# Minibinder substitutions against an Aequorivita STAS/SEC14 domain-containing protein

Target sequence: MEPNNIKLSFGTARIYGNIVEIIIDEGTVFHQGSLKELFNLFDTHFPDENFGYISNRLNDYSIDLSPALYQSFHKNLTAVAALCYSEISYKNAMFEKAFYKHKPFDAFKDYDQAIKWIKTYL

Starting binder: MSAEEIYEEAEKLNIKMLELFEKGKFTEDEKEEAEKIFKSAEELYEEYKKNPSKYNKNHQLYSYGKLLLEYVKESN

Every structure and outcome here reflects a computed view of the interface, not a laboratory measurement.

## Binder helix 3

Round 1 changed Tyr64 to Phe, and predicted binding deteriorated relative to the starting design. The ring still lay against target Asn92, Phe95 and Glu96, but without its hydroxyl it lost the hydrogen bond to Glu96, the likely cause. The starting binder remained the working design.

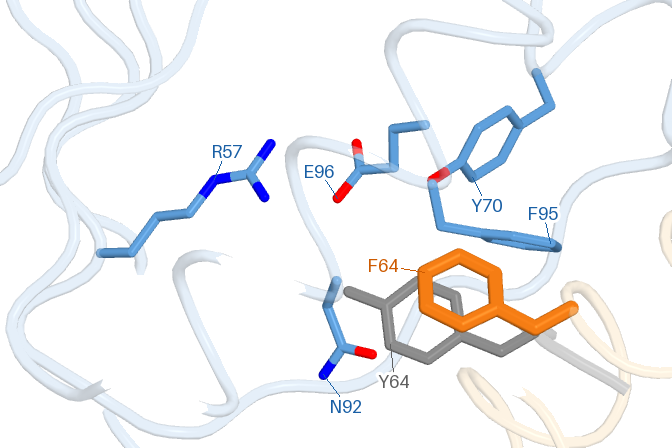
Binder Tyr64 to Phe, with the old side chain gray, the new one orange, and target residues including Asn92, Phe95 and Glu96 blue. Here and below, any dashes link polar atoms that lie close in one sampled model; some don't hold up in repeat predictions, and the text doesn't count them.

In round 2, binding after Asn56 to Tyr and Tyr71 to Leu was predicted to be much stronger. Asn56 had lacked a steady partner, whereas Tyr56 hydrogen-bonded to target Glu26 and rested on loop residues Gly27, Asp60 and Tyr61. Leu71 kept the contact with target Phe99. The binder also shifted, and its Lys57 formed a salt bridge with target Asp60. Covering the loops with a broad ring plausibly helped, and both substitutions entered the working design.

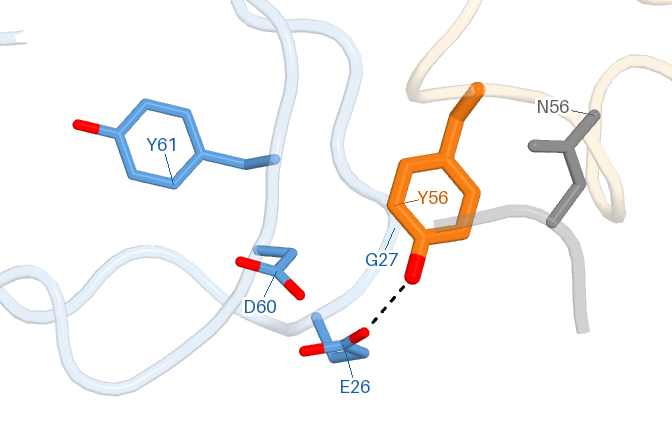
Binder Asn56 to Tyr near target Glu26, Gly27, Asp60 and Tyr61, with the old binder overlaid on the new pose.

## Around target Lys91 and Asn92

Round 3 combined Leu18 to Phe with Tyr64 to Phe and was modelled as a severely compromised binder. Phe18 kept leucine's contacts with target Lys91 and Asn92 and added Phe95, while Phe64 lost touch with target Glu96. The missing hydroxyl probably contributed again, and neither substitution was kept.

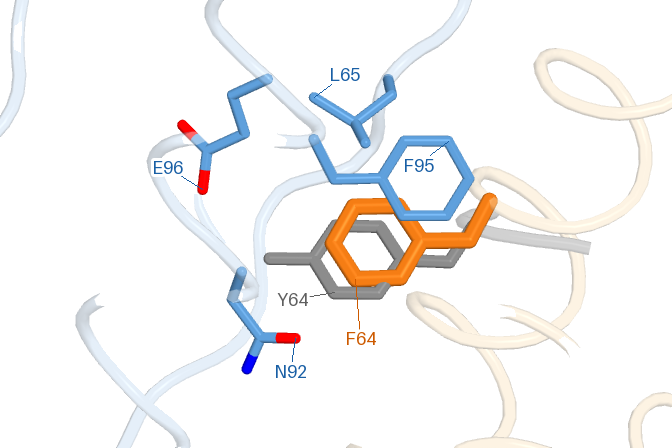
Binder Tyr64 to Phe beside target Leu65, Asn92, Phe95 and Glu96.

In round 4, Leu18 to Ile with Tyr48 to Arg produced far looser predicted binding than the working design. Ile18 touched target Lys91 but no longer Asn92. On binder helix 2, Arg48 traded a glancing contact with target Val29 for a hydrogen bond to Ser62, and the binder moved. Isoleucine branches closer to the backbone than leucine and may fit less well, although either substitution could be responsible.

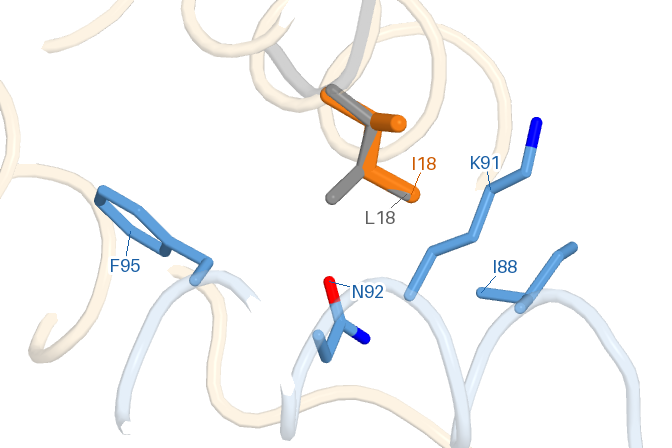
Binder Leu18 to Ile beside target Ile88, Lys91, Asn92 and Phe95.

## The target loop around Ser62

Round 5 changed Tyr56 to His and Leu67 to Ile, and the modelled interaction suffered greatly. His56 gained hydrogen bonds to target Ser62 but lacked the one to Glu26. Ile67 stayed on target Phe99 while exchanging Phe95 for Leu65. The cost may have been partly indirect, since binder Glu22 lost its salt bridge to target Lys91 and binder Tyr64 its hydrogen bond to target Glu96.

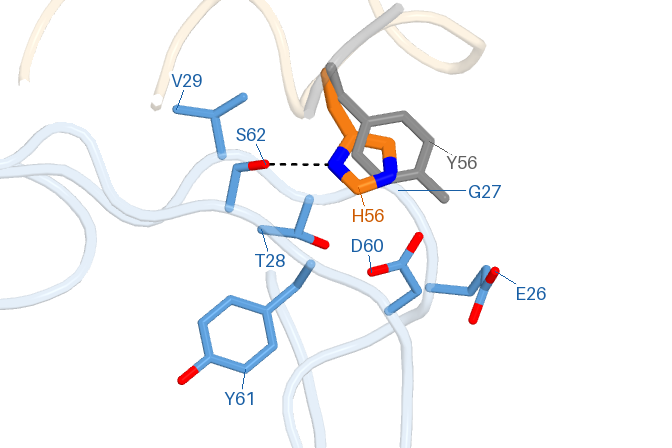
Binder Tyr56 to His among target residues including Glu26, Gly27, Asp60, Tyr61 and Ser62.

For the round 6 variant, His59 to Arg with Gln60 to Glu, binding was expected to deteriorate sharply. Both original residues had hydrogen-bonded to target Ser62, and the histidine also touched target Val29 and Asp64. The variant could not be placed reliably on the target, so there were no new contacts to explain the result.

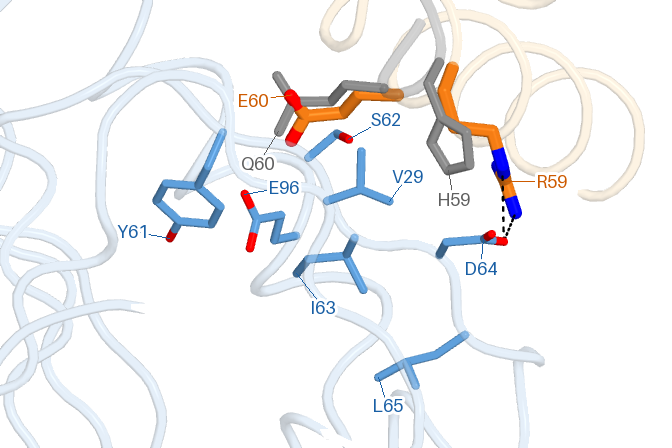
Binder His59 to Arg and Gln60 to Glu, with target residues including Val29, Ser62 and Asp64.

## The target's helical face

In round 7, computed binding after Glu22 to Gln and Tyr48 to Met was much weaker. Neutral Gln22 could not keep the salt bridge to target Lys91 and only grazed Ala98, while Met48 found no steady partner. The binder shifted, and its Asn14 lost a hydrogen bond to target Asn92. The charge pair may help hold binder helix 1 in position.

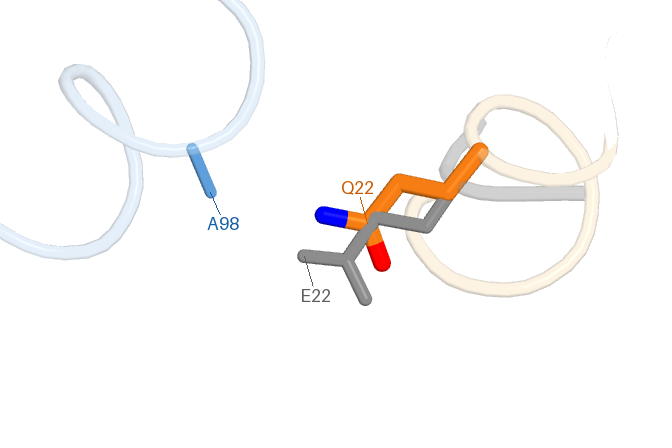
Binder Glu22 to Gln near target Ala98, with the old binder overlaid on the new pose.

The round 8 variant, Tyr64 to Ser with Leu67 to Tyr, behaved in prediction as a much poorer binder. Ser64 retained target Phe95 but fell short of Asn92 and Glu96. Tyr67 left target Phe95, spread over Leu65, Ser66 and Pro67, and hydrogen-bonded to the Leu65 backbone. Binder Leu71 also lost target Phe99. The added loop contacts apparently could not offset these losses on the helical face.

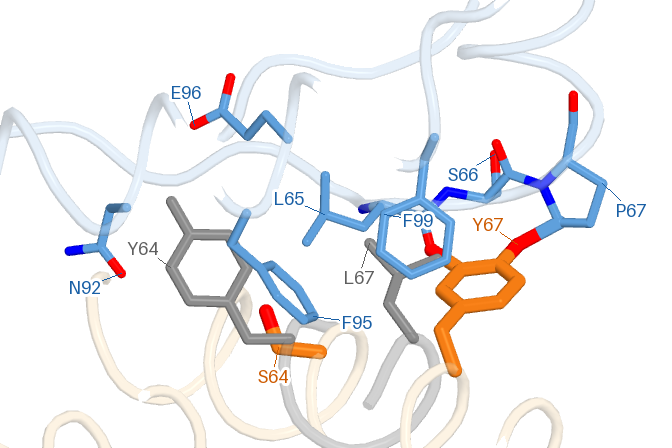
Binder Tyr64 to Ser and Leu67 to Tyr, with target residues including Leu65, Phe95, Glu96 and Phe99.

## The target loop from Glu26 to Val29

Round 9 changed Tyr56 to Asn and Glu70 to Asp, and the predicted interaction suffered heavily. Asn56 merely brushed target Glu26, giving up the ring's contacts with Gly27, Asp60 and Tyr61. Binder position 70 scarcely met the target with either side chain. Together with round 2, this suggested that Tyr56 was an important anchor.

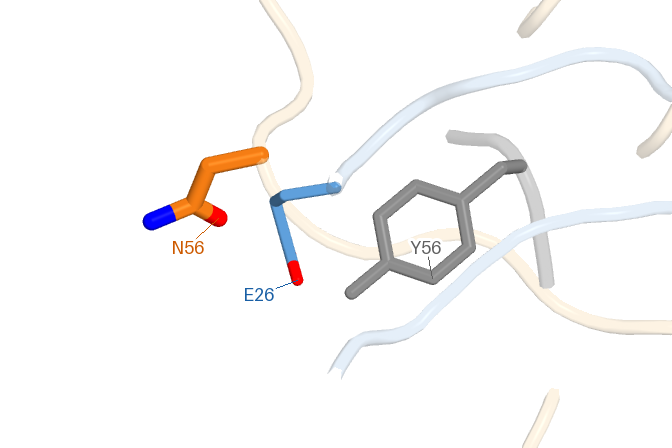
Binder Tyr56 to Asn near target Glu26, with the old binder overlaid on the new pose.

For His59 to Tyr, alone in round 10, predicted binding deteriorated steeply. Tyrosine kept target Val29 and Asp64 and hydrogen-bonded to the latter, but lost Ser62. Binder Ser63 also stopped resting on target Leu65. The larger ring may have kept helix 3 from seating closely, and the working design remained that of round 2.

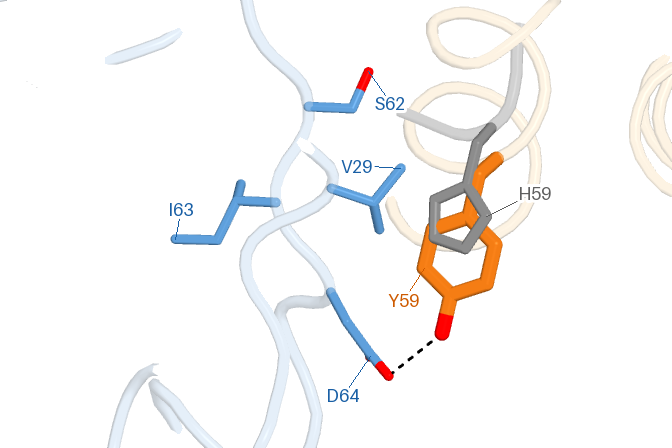
Binder His59 to Tyr beside target Val29, Ser62, Ile63 and Asp64.

## Binder helices 1 and 3

In round 11, binding after Met17 to Gln was predicted to be stronger. Neither side chain held a steady target contact in this pose, so the effect was presumably indirect. Binder Gln60 and Ser63 gained contacts with target Ile63 and Asp64, respectively, and binder Tyr64 gained a hydrogen bond to the backbone of target Asn92. Binder Tyr56 lost its bond to target Glu26. Gln17 was carried forward.

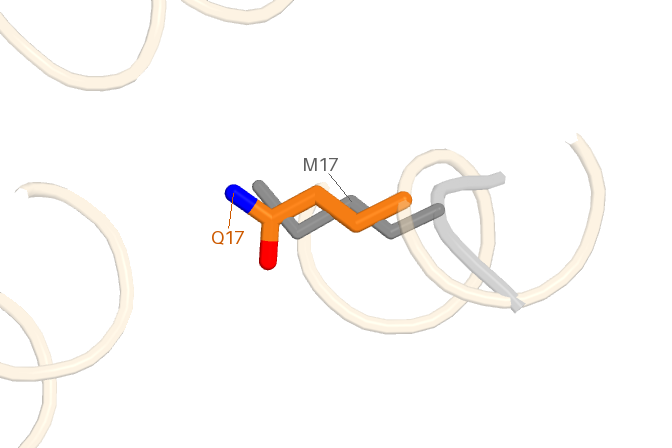
Binder Met17 to Gln, with no target residue near enough to be drawn.

Round 12 paired Ala10 to Gly with Leu67 to Ala and was modelled as an improved binder. Position 10 had no steady target partner before or after. Ala67 still touched target Leu65 and Phe99 but no longer Tyr70. A small side chain may sit more easily there, though the contacts do not explain the gain. Both substitutions joined the working design.

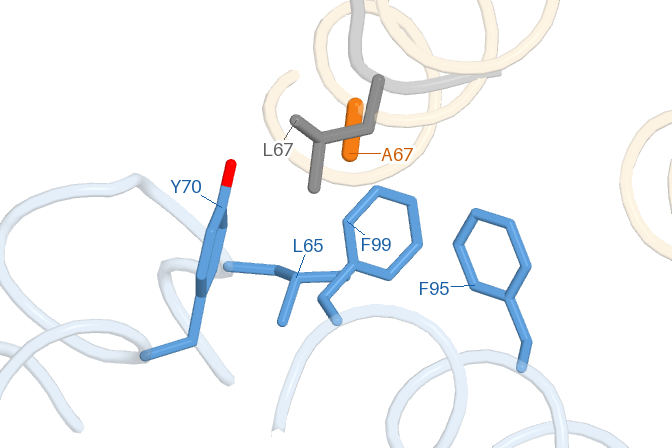
Binder Leu67 to Ala beside target Leu65, Tyr70, Phe95 and Phe99.

In round 13, Lys57 to His with Leu68 to Val gave much looser computed binding than the working design. His57 hydrogen-bonded to target Asp60 but lacked lysine's salt bridge there and its bond to the Tyr61 backbone. Val68, like leucine, touched target Phe95. Either the loss of charge or the shorter hydrophobic side chain could have contributed.

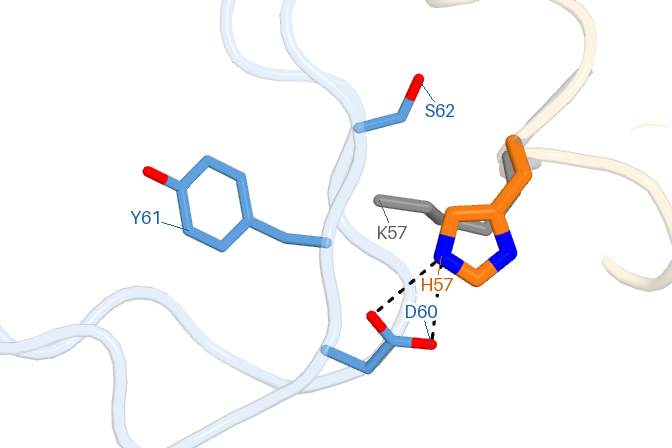
Binder Lys57 to His beside target Asp60, Tyr61 and Ser62.

Round 14 changed Phe21 to Val and Tyr64 to Met, and the interaction was expected to suffer badly. Val21 kept target Phe95 but lost Met94 and Ala98. Met64 kept target Leu65 and Phe95 but lost the hydrogen bonds to Asn92 and Glu96. The salt bridge from binder Glu22 also disappeared. Hydrophobic character alone seemed unable to replace the two rings.

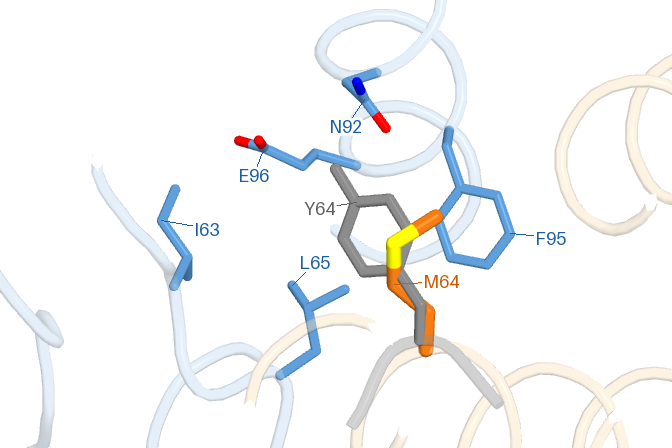
Binder Tyr64 to Met beside target Ile63, Leu65, Asn92, Phe95 and Glu96.

For Asn14 to Trp, alone in round 15, modelled binding deteriorated greatly. Tryptophan still hydrogen-bonded to target Asn92 and also reached Ile88. However, target Asn92 lost its contact with binder Leu18 and its backbone hydrogen bond with binder Tyr64. The bulky indole probably disturbed its neighbours.

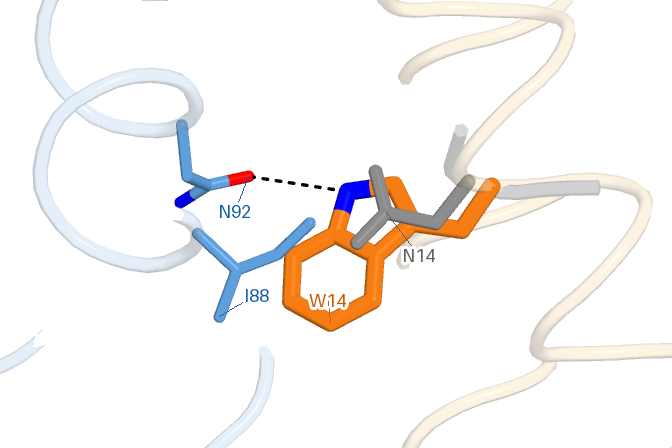
Binder Asn14 to Trp beside target Ile88 and Asn92.

## Around target Asp60 and Asp64

In round 16, predicted binding after His59 to Ala was about the same. Alanine kept target Val29 and lost Asp64, while binder Tyr48 gained a contact with Val29. The histidine ring therefore seemed dispensable in this design, pointing to bulk as the likelier problem in round 10. The working design kept His59.

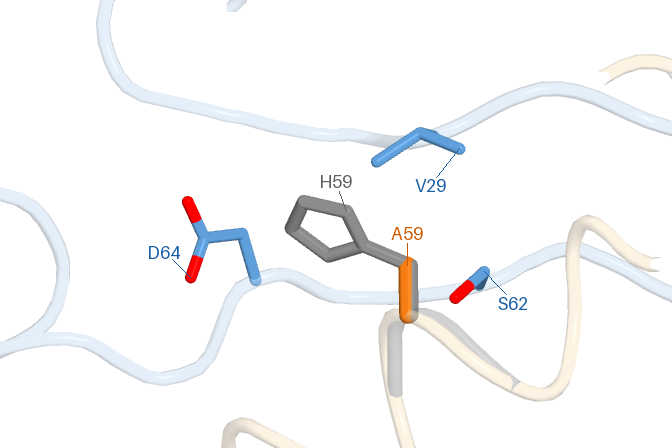
Binder His59 to Ala beside target Val29, Ser62 and Asp64.

The round 17 variant, Lys57 to Tyr with Leu71 to Trp, was computed to be roughly equivalent to the working design. Tyr57 exchanged the links to target Asp60 and Tyr61 for a hydrogen bond to Asn92, and Trp71 covered target Ala98 as well as Phe99. These gains may have balanced the lost salt bridge. Neither substitution was adopted.

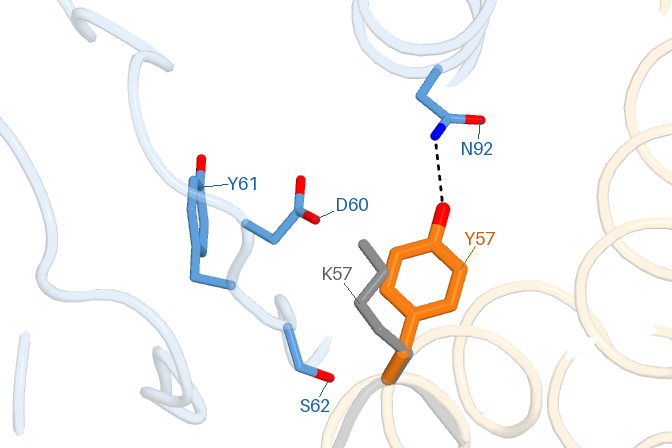
Binder Lys57 to Tyr beside target Asp60, Tyr61, Ser62 and Asn92.

## The whole interface

The best design came from round 12 and was predicted to bind far better than the start, with a confidently modelled interface. It carried Ala10 to Gly, Met17 to Gln, Asn56 to Tyr, Leu67 to Ala and Tyr71 to Leu.

Final binder: MSAEEIYEEGEKLNIKQLELFEKGKFTEDEKEEAEKIFKSAEELYEEYKKNPSKYYKNHQLYSYGKALLELVKESN

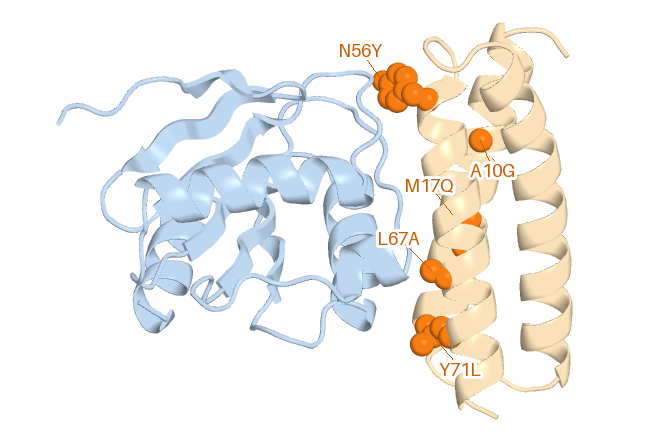
The final complex, with the target pale blue, the binder pale orange and side chains that differ from the start as orange spheres.

The predictions favored a binder that held both the target's loops and its helical face. At the loops, this meant tyrosine at binder position 56, lying over target Gly27, Asp60 and Tyr61, with polar contacts from binder Lys57, Gln60 and Ser63 alongside. On the helical face, binder Tyr64 supplied a ring for target Phe95 and a hydroxyl for Glu96. Binder Leu18, Phe21, Leu68 and Leu71 provided hydrophobic cover, while the compact amide of Asn14 met target Asn92 and the acid of Glu22 met target Lys91. Binder Gln17 was favored without direct contact, and Gly10 and Ala67 as a pair.

The predictions disfavored removing the Tyr64 hydroxyl or placing large aromatics at binder positions 14 and 59. Paired substitutions also argued, less directly, against replacing Tyr56 or Leu18, shrinking Phe21 or neutralizing Glu22. New contacts seldom compensated for disturbing the established ones.